Fitting a nanobody to a fungal ABM domain

How does a binder grip a surface that mixes oily side chains, charged groups and exposed backbone? Covering the oily parts tends to pay, but any polar group buried along the way needs a partner to replace the water it loses. That is the problem posed by this site on an ABM domain-containing protein from leotiomyceta, and the binder is a 122-residue nanobody.

Target: MTNFHGISLHMTVYIDPTNLPAFWKAFKPVYEHVIAEPECTFFEVYQDPENPGTITWVENWSKPKEWLVEVQANKPYYKEYFAATVPLYLKPREVKVLDRVGAPYAAVKMENGGYNVCT

Starting nanobody: QWQLVESGGGLVQAGGSLRLSCTASGFTLSNNEVGWYRQTAGNEREWVAFITSRGRTNYADSVKGRFTISRDNAKNTVYLQMNSLKPEDTAVYYCATSDNSGKARLLGEDYWGQGTPVTVSS

Computed backbone of the complex, before any changes:
């Protein structure tokens, strides 16, 4: 592979459903900060319908993993998020870092897909 | 700098017991969550047990009731007591922790031991 097309982070946390309100309260501010970053190109959150405390989300970034470690991870807004949410974990979170294959294997329908436009 | 060392693995007959140790050097485990994981050849690592800095524990369903995780902060060590062992518990066992002090947590930063092999014969 000679061209870089970005990466995708696939994140899963395992929360007791009774703590979901506390999780969402902590998650929303960090979500808003992350989607405002120019390098974040996609963000979507999913919930397991059979295990509502299992939350998965996808973040795509236009920068490589090394940049996320050295630059993005230093953003101060993560501190409150982790302080509030790590105590809620039932087991260790899961993180998968994937290279994006890029076009033509990336498509979204803006008008009918329910996605917000971020700039 | 930061190292985790597992020990206590070996060969044991089904129904037997082993106690694994995970000792940290270069840092203090007392403020860290620690997980035990296991891996068989050709498979992804499987989570086994978890202990928080405050001592709350949780276990994978496959080991619940048979394995006990504990910590001894004075020895900078976390233990996995494995009882009623089954052949399917055969694996290389790893401990792992995340750096609670900073940026590494964003990407699921891993400090892993070298692993200690456990073989359970039938």
């Amino acid at each position: 592979m000679t061209n870089f097309h970005g990466i995708s982070l696939h994140m899963t946390v395992y929360i007791d459903p009774t703590n979901l309100p506390a999780f969402w309260k902590a998650f929303k501010p960090v979500y808003e900060h992350v989607i405002a970053e120019p390098e974040c190109t996609f963000f979507e959150v999913y919930q397991d319908p059979e295990n509502p405390g299992t939350i998965t989300w996808v973040e795509n970034w236009s920068k490589p993993k090394e940049w996320l470690v050295e630059v993005q991870a230093n953003k101060p807004y993560y501190k409150e998020y982790f302080a509030a949410t790590v105590p809620l974990y039932l087991k260790p979170r899961e993180v998968k870092v994937l290279d994006r294959v890029g076009a033509p294997y990336a498509a979204v329908k803006m008008e009918n897909g329910g996605y917000n436009v971020c700039t | 700098q930061w190292q985790l060392v597992e020990s206590g693995g070996g060969l044991v007959q089904a129904g037997g017991s082993l106690r694994l140790s995970c000792t940290a050097s270069g840092f203090t485990l007392s403020n860290n969550e620690v997980g035990w994981y296991r891996q068989t050849a050709g498979n992804e690592r499987e989570w086994v047990a978890f202990i928080t800095s405050r001592g709350r524990t949780n276990y994978a369903d496959s080991v619940k009731g048979r394995f006990t995780i504990s910590r001894d902060n004075a020895k900078n060590t976390v233990y996995l007591q494995m009882n009623s062992l089954k052949p399917e518990d055969t694996a290389v066992y790893y401990c792992a922790t995340s750096d609670n002090s900073g940026k590494a947590r964003l990407l699921g930063e891993d400090y892993w031991g070298q692993g200690t092999p456990v073989t359970v014969s039938s």

All structures and binding outcomes here are computed, and none has been tested by experiment. Numbering runs sequentially along each chain, with no antibody scheme. Changes are always in the nanobody, and each mutant is compared with the baseline, the best design so far.

Problem: What does Ser98Glu + Gly102Pro + Asp110Leu do to affinity? All three positions lie in CDR3, the third binding loop, and have no steady target contact.

Solution: It raises predicted affinity greatly, and this mutant becomes the baseline. Glu98 forms a salt bridge with target Arg93, Pro102 rests against target Ala73, and Leu110 finds no lasting partner. Nearby, Ala104 gains a backbone hydrogen bond to target Arg93, and Glu109 pairs with target Lys65. Charge pairing and a stiffer loop may both help.

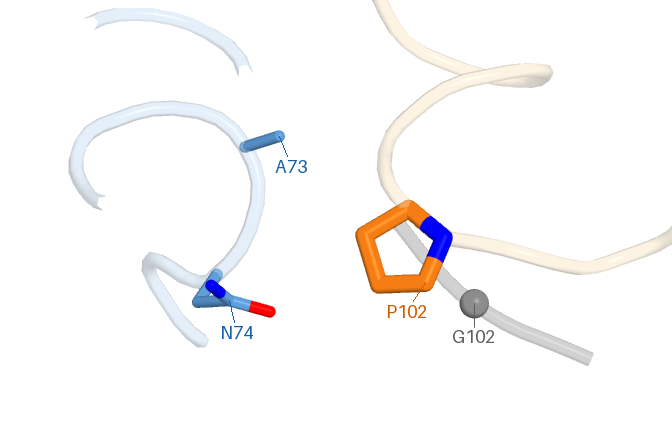
Gly102Pro beside target Ala73 and Asn74, with the old residue gray, the new one orange and the target blue. These views use one predicted model apiece and draw its polar contacts as dashes; the description keeps to bonds found in a majority of the models.

Problem: Does Glu33Leu weaken or strengthen binding? In CDR1, Glu33 leans on target Val86.

Solution: It sharply weakens predicted binding, so the baseline stays. Leu33 only grazes target Val86, Tyr89 and Pro92, suggesting that an oily side chain is no help unless it fits.

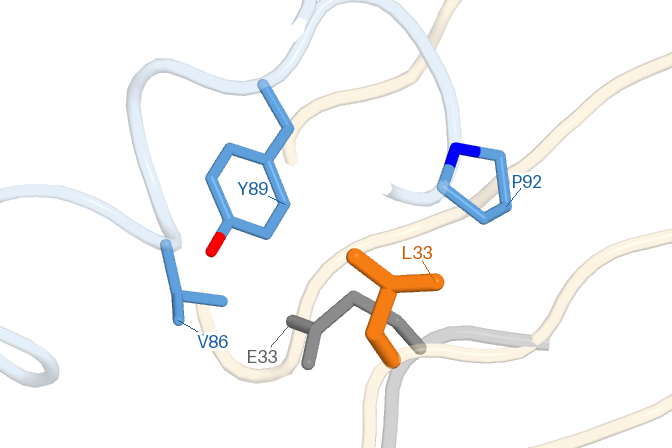
Glu33Leu with target Val86, Tyr89 and Pro92.

Problem: What happens with Arg56Leu + Asn58Ser + Glu98Pro + Pro102Asp? In CDR2, Arg56 hydrogen-bonds to the backbone of target Pro87 and Tyr89, and Asn58 to that of target Leu90. Glu98 pairs with target Arg93, and Pro102 touches target Ala73.

Solution: Modelled binding gets much weaker, and the mutant is dropped. Ser58 keeps its hydrogen bond and Asp102 reaches target Lys79 and Phe82, but Leu56 and Pro98 lose their partners. The lost polar bonds probably outweigh the new salt bridge to the lysine.

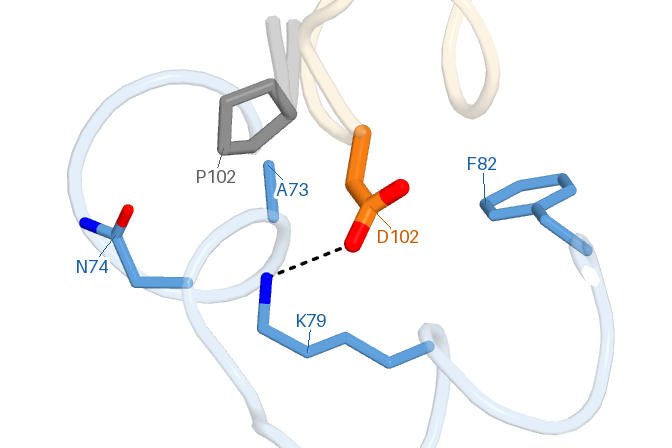
Pro102Asp with target Ala73, Asn74, Lys79 and Phe82.

Problem: Which way, if any, does Glu33Leu + Thr52Asn + Arg105Leu move binding? Glu33 touches target Val86, and Thr52 in CDR2 has no steady partner. Arg105 meets target Phe82 while its backbone bonds to target Arg93.

Solution: There is no clear predicted shift, and the baseline stands. Asn52 hydrogen-bonds to the backbone of target Pro87, both leucines contact target Val86, and the backbone bond at 105 survives. The other two changes may offset the cost of Leu33.

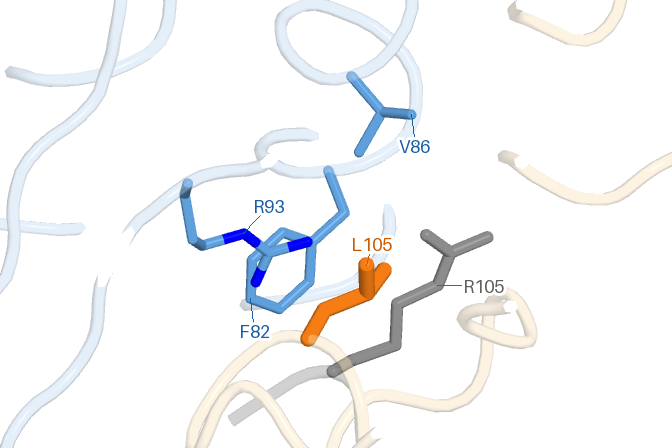
Arg105Leu with target Phe82, Val86 and Arg93.

Problem: What does Phe50Met + Lys103Ser + Glu109Ser do to affinity? Phe50 in CDR2 lies along the target loop from Tyr89 to Pro92, Lys103 touches target Val69, and Glu109 pairs with target Lys65.

Solution: It leaves computed affinity about the same and is not kept. Met50 and Ser103 preserve the old contacts, while Ser109 gives up the salt bridge, which may therefore be worth little.

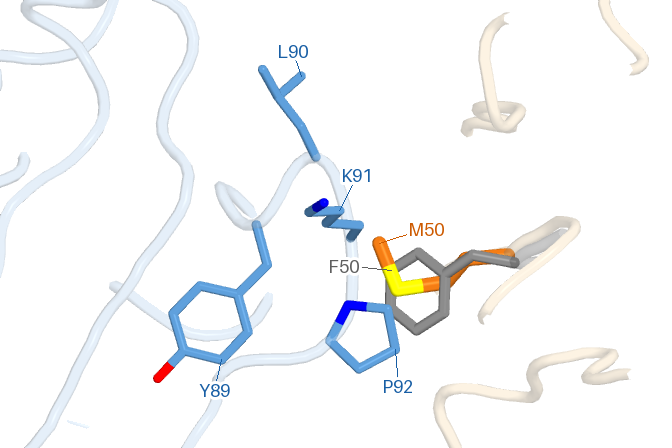
Phe50Met with target Tyr89, Leu90, Lys91 and Pro92.

Problem: Does Thr52Asn + Lys103Ser + Ala104Gly + Arg105Leu weaken or strengthen binding? Thr52 is unengaged, Lys103 touches target Val69, and Arg105 touches target Phe82. The backbones of Ala104 and Arg105 both bond to target Arg93.

Solution: It strengthens predicted binding, and all four changes carry forward. Asn52 bonds to the backbone of target Pro87, and Arg56 gains a salt bridge with target Asp16. Ser103 and Leu105 keep their predecessors' contacts, though the bond at 104 and the Glu109 salt bridge fade. The new CDR2 bonds plausibly help, as may leucine's oily match to target Phe82, but no single change can take the credit.

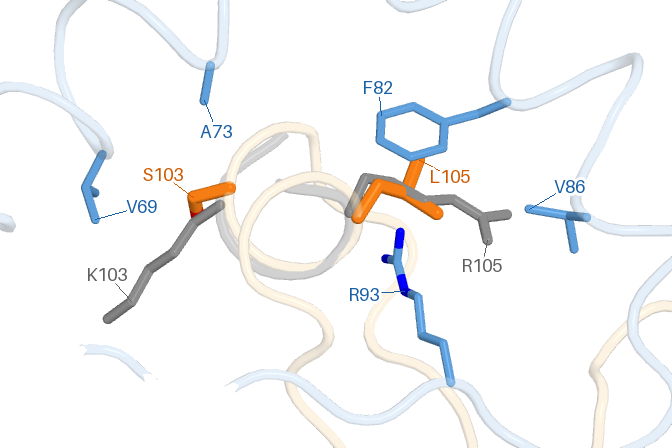
Arg105Leu + Lys103Ser with target Val69, Ala73, Phe82, Val86 and Arg93.

Problem: What happens if we go with Leu105Trp? Leu105 sits against target Phe82, its backbone bonded to target Arg93.

Solution: Predicted binding gets weaker, so leucine stays. Trp105 keeps both interactions and adds target Val86, so the contacts alone don't explain the loss.

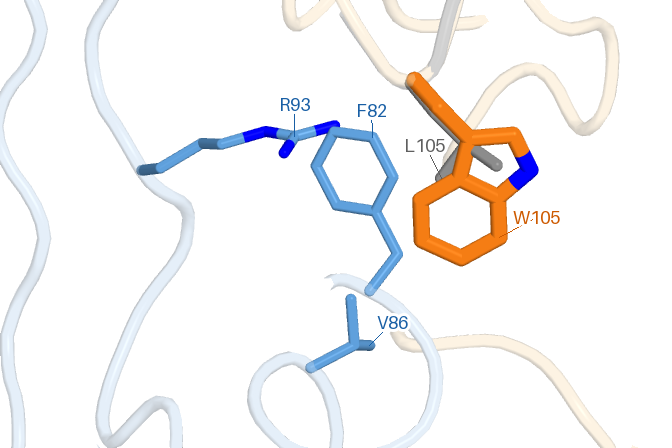
Leu105Trp with target Phe82, Val86 and Arg93.

Problem: In which direction, if any, does Asn31Ser + Asn32His + Glu33Leu shift binding? Of these CDR1 residues, only Glu33 has a steady contact, with target Val86.

Solution: Downward: modelled binding deteriorates, and the mutant is set aside. Leu33 touches the same valine, and Ser31 and His32 remain unengaged. Leucine is a suspect, given its earlier showing alone.

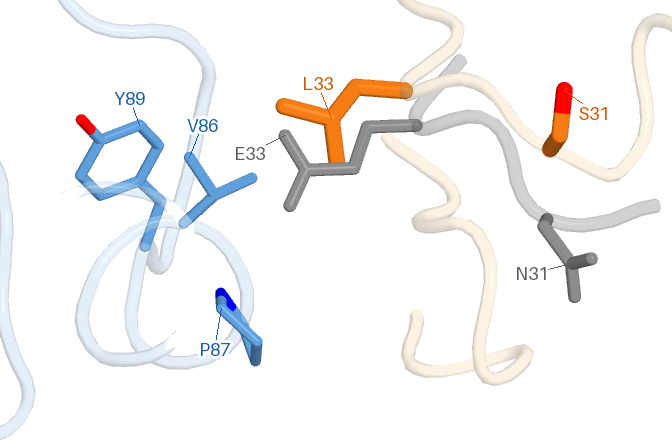
Glu33Leu + Asn31Ser with target Val86, Pro87 and Tyr89.

Problem: What does Glu109Asp do to affinity? Glu109 now only brushes target Lys65.

Solution: Predicted affinity is roughly unchanged, and glutamate stays. The shorter Asp109 makes no steady contact, but there was apparently little to lose.

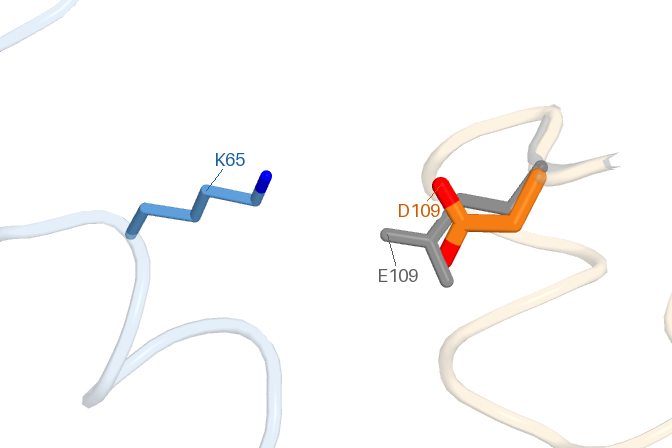
Glu109Asp with target Lys65.

Problem: Does Asn58Glu weaken or strengthen binding? Asn58 hydrogen-bonds to the backbone of target Leu90.

Solution: It weakens computed binding and is discarded. Glu58 hardly reaches that leucine, and Phe50 loses contact with target Tyr89. A likely reason is that an amide can donate a hydrogen bond to a backbone carbonyl, whereas a carboxylate cannot.

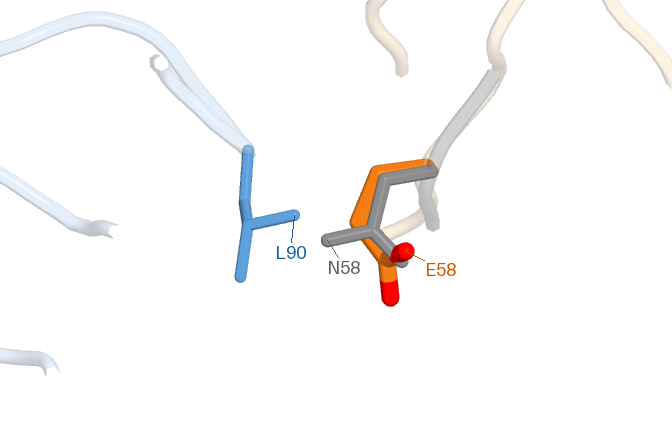
Asn58Glu with target Leu90.

Problem: What happens with Glu33Phe + Ser103Arg + Gly104Ala + Leu105Phe? Glu33 touches target Val86, Ser103 meets target Val69, and Gly104 skims target Arg93. Leu105 engages target Phe82 and Arg93.

Solution: Predicted binding gets far weaker, and the baseline holds. Yet the old contacts persist, Phe33 adds target Pro92, and Ala104 regains its backbone bond to target Arg93. Nothing in these contacts identifies the culprit.

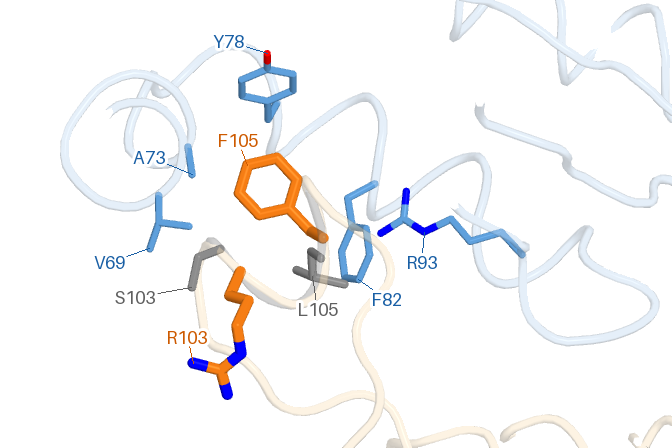
Leu105Phe + Ser103Arg with target Val69, Ala73, Tyr78, Phe82 and Arg93.

Problem: Which way, if any, does Glu33Phe alone move binding? Glu33 still rests on target Val86.

Solution: Upward: predicted binding improves, giving a new baseline. Phe33 spans target Val86, Tyr89 and Pro92, and that proline gains the nanobody's Leu110 as a neighbor while losing framework Trp47. A broad, flat ring seems to cover this patch better than leucine or glutamate. The previous mutant's loss therefore probably involves its CDR3 changes.

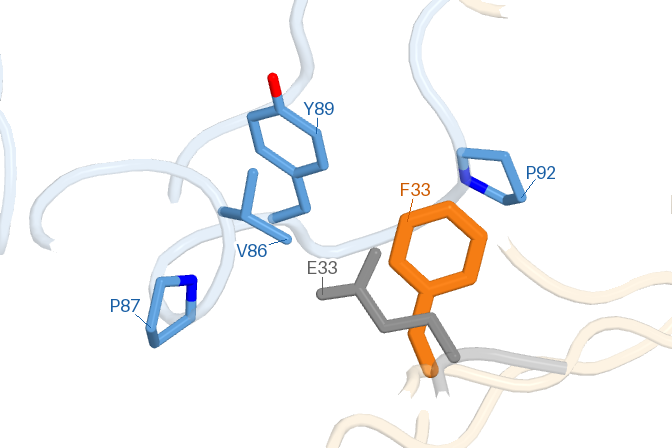
Glu33Phe with target Val86, Pro87, Tyr89 and Pro92.

Problem: What does Phe33Arg + Asn58Arg + Gly108Lys do to affinity? Phe33 covers target Val86, Tyr89 and Pro92, Asn58 bonds to target Leu90, and Gly108 in CDR3 lightly touches target Arg93 and Val95.

Solution: It lowers predicted affinity drastically and is rejected. The nanobody cannot be placed reliably, so no new contacts can be read. Three long, positive side chains might crowd the interface and be repelled by target Lys91 and Arg93.

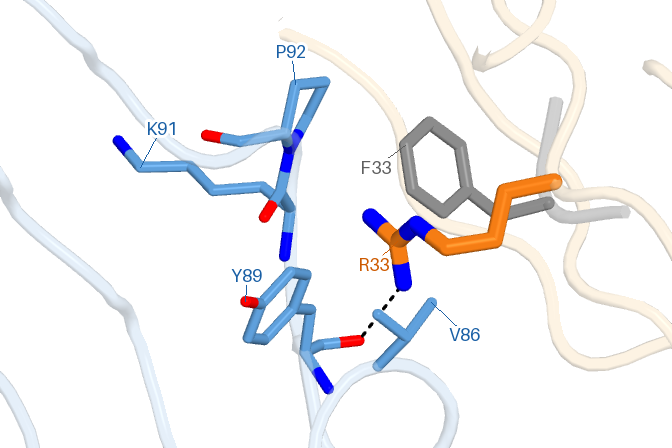
Phe33Arg with target Val86, Tyr89, Lys91 and Pro92.

Problem: Does Leu105Pro weaken or strengthen binding? Leu105 offers its side chain to target Phe82 and its backbone to target Arg93.

Solution: It weakens modelled binding, so leucine remains. Pro105 still touches the phenylalanine, but the backbone bond disappears and Leu107 loses target Leu9. Proline has no backbone NH to donate, which likely explains the missing bond.

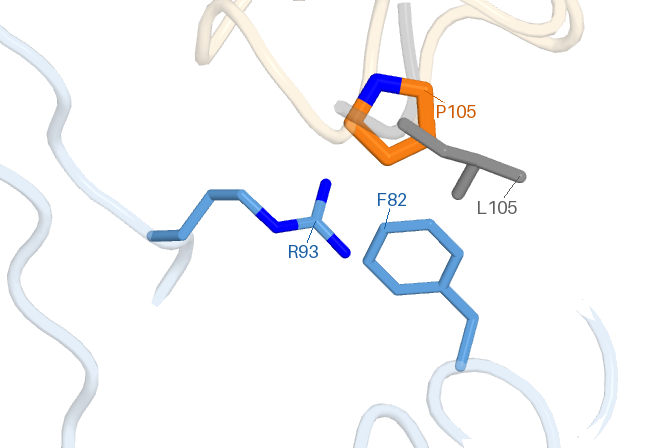
Leu105Pro with target Phe82 and Arg93.

Problem: What happens if we go with Pro102Gly? Pro102 lies against target Ala73 and Asn74, both in a helix.

Solution: Predicted binding gets weaker, and proline is retained. Gly102 makes only glancing contact with target Ala73. This reversal shows that the proline contributes in its own right, probably through both packing and loop stiffness.

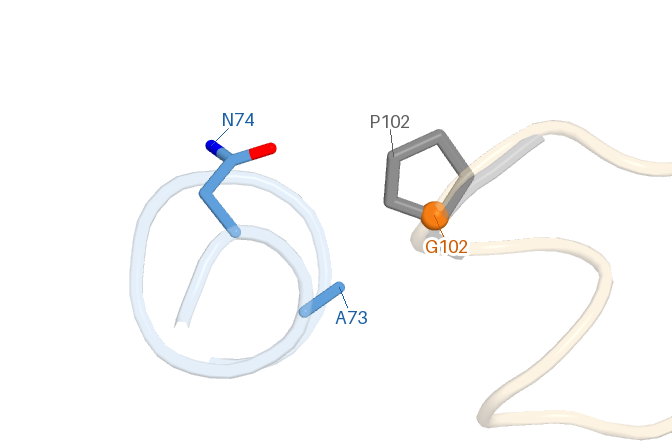
Pro102Gly with target Ala73 and Asn74.

The best design is the baseline that emerges from the lone Glu33Phe change, and it is predicted to bind far better than the start. Altogether it carries Glu33Phe + Thr52Asn + Ser98Glu + Gly102Pro + Lys103Ser + Ala104Gly + Arg105Leu + Asp110Leu.

Final nanobody: QWQLVESGGGLVQAGGSLRLSCTASGFTLSNNFVGWYRQTAGNEREWVAFINSRGRTNYADSVKGRFTISRDNAKNTVYLQMNSLKPEDTAVYYCATEDNSPSGLLLGELYWGQGTPVTVSS

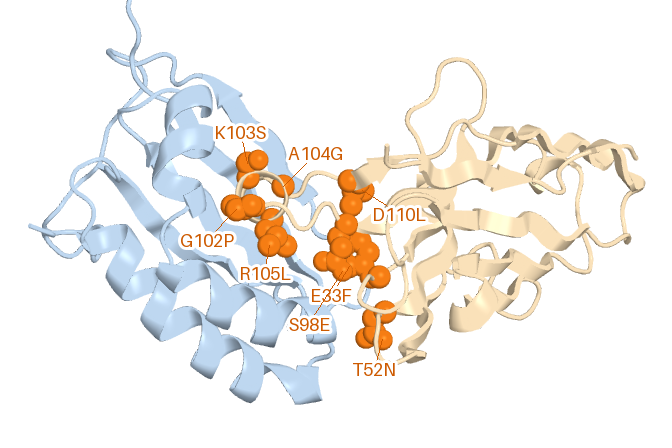
The final complex, with the target pale blue, the nanobody pale orange and side chains that differ from the start as orange spheres.

So what does this target want? Along its stretch from Val86 to Pro92, the predictions favor broad hydrophobic cover edged with hydrogen bonds. The nanobody's Phe33 and Phe50 supply the cover, Asn52 and Asn58 bond to the target backbone, and Arg56 pairs with target Asp16.

Against the target's helices, they favor proline at nanobody position 102 and leucine at 105, with its backbone free to bond to target Arg93. Leu106 and Leu107 extend the oily contact, though neither is varied here, while position 109 appears tolerant. The predictions argue against leucine at 33, glutamate at 58, glycine at 102, tryptophan or proline at 105, and adding several positive charges at once. Extra contacts alone are no promise of better predicted binding.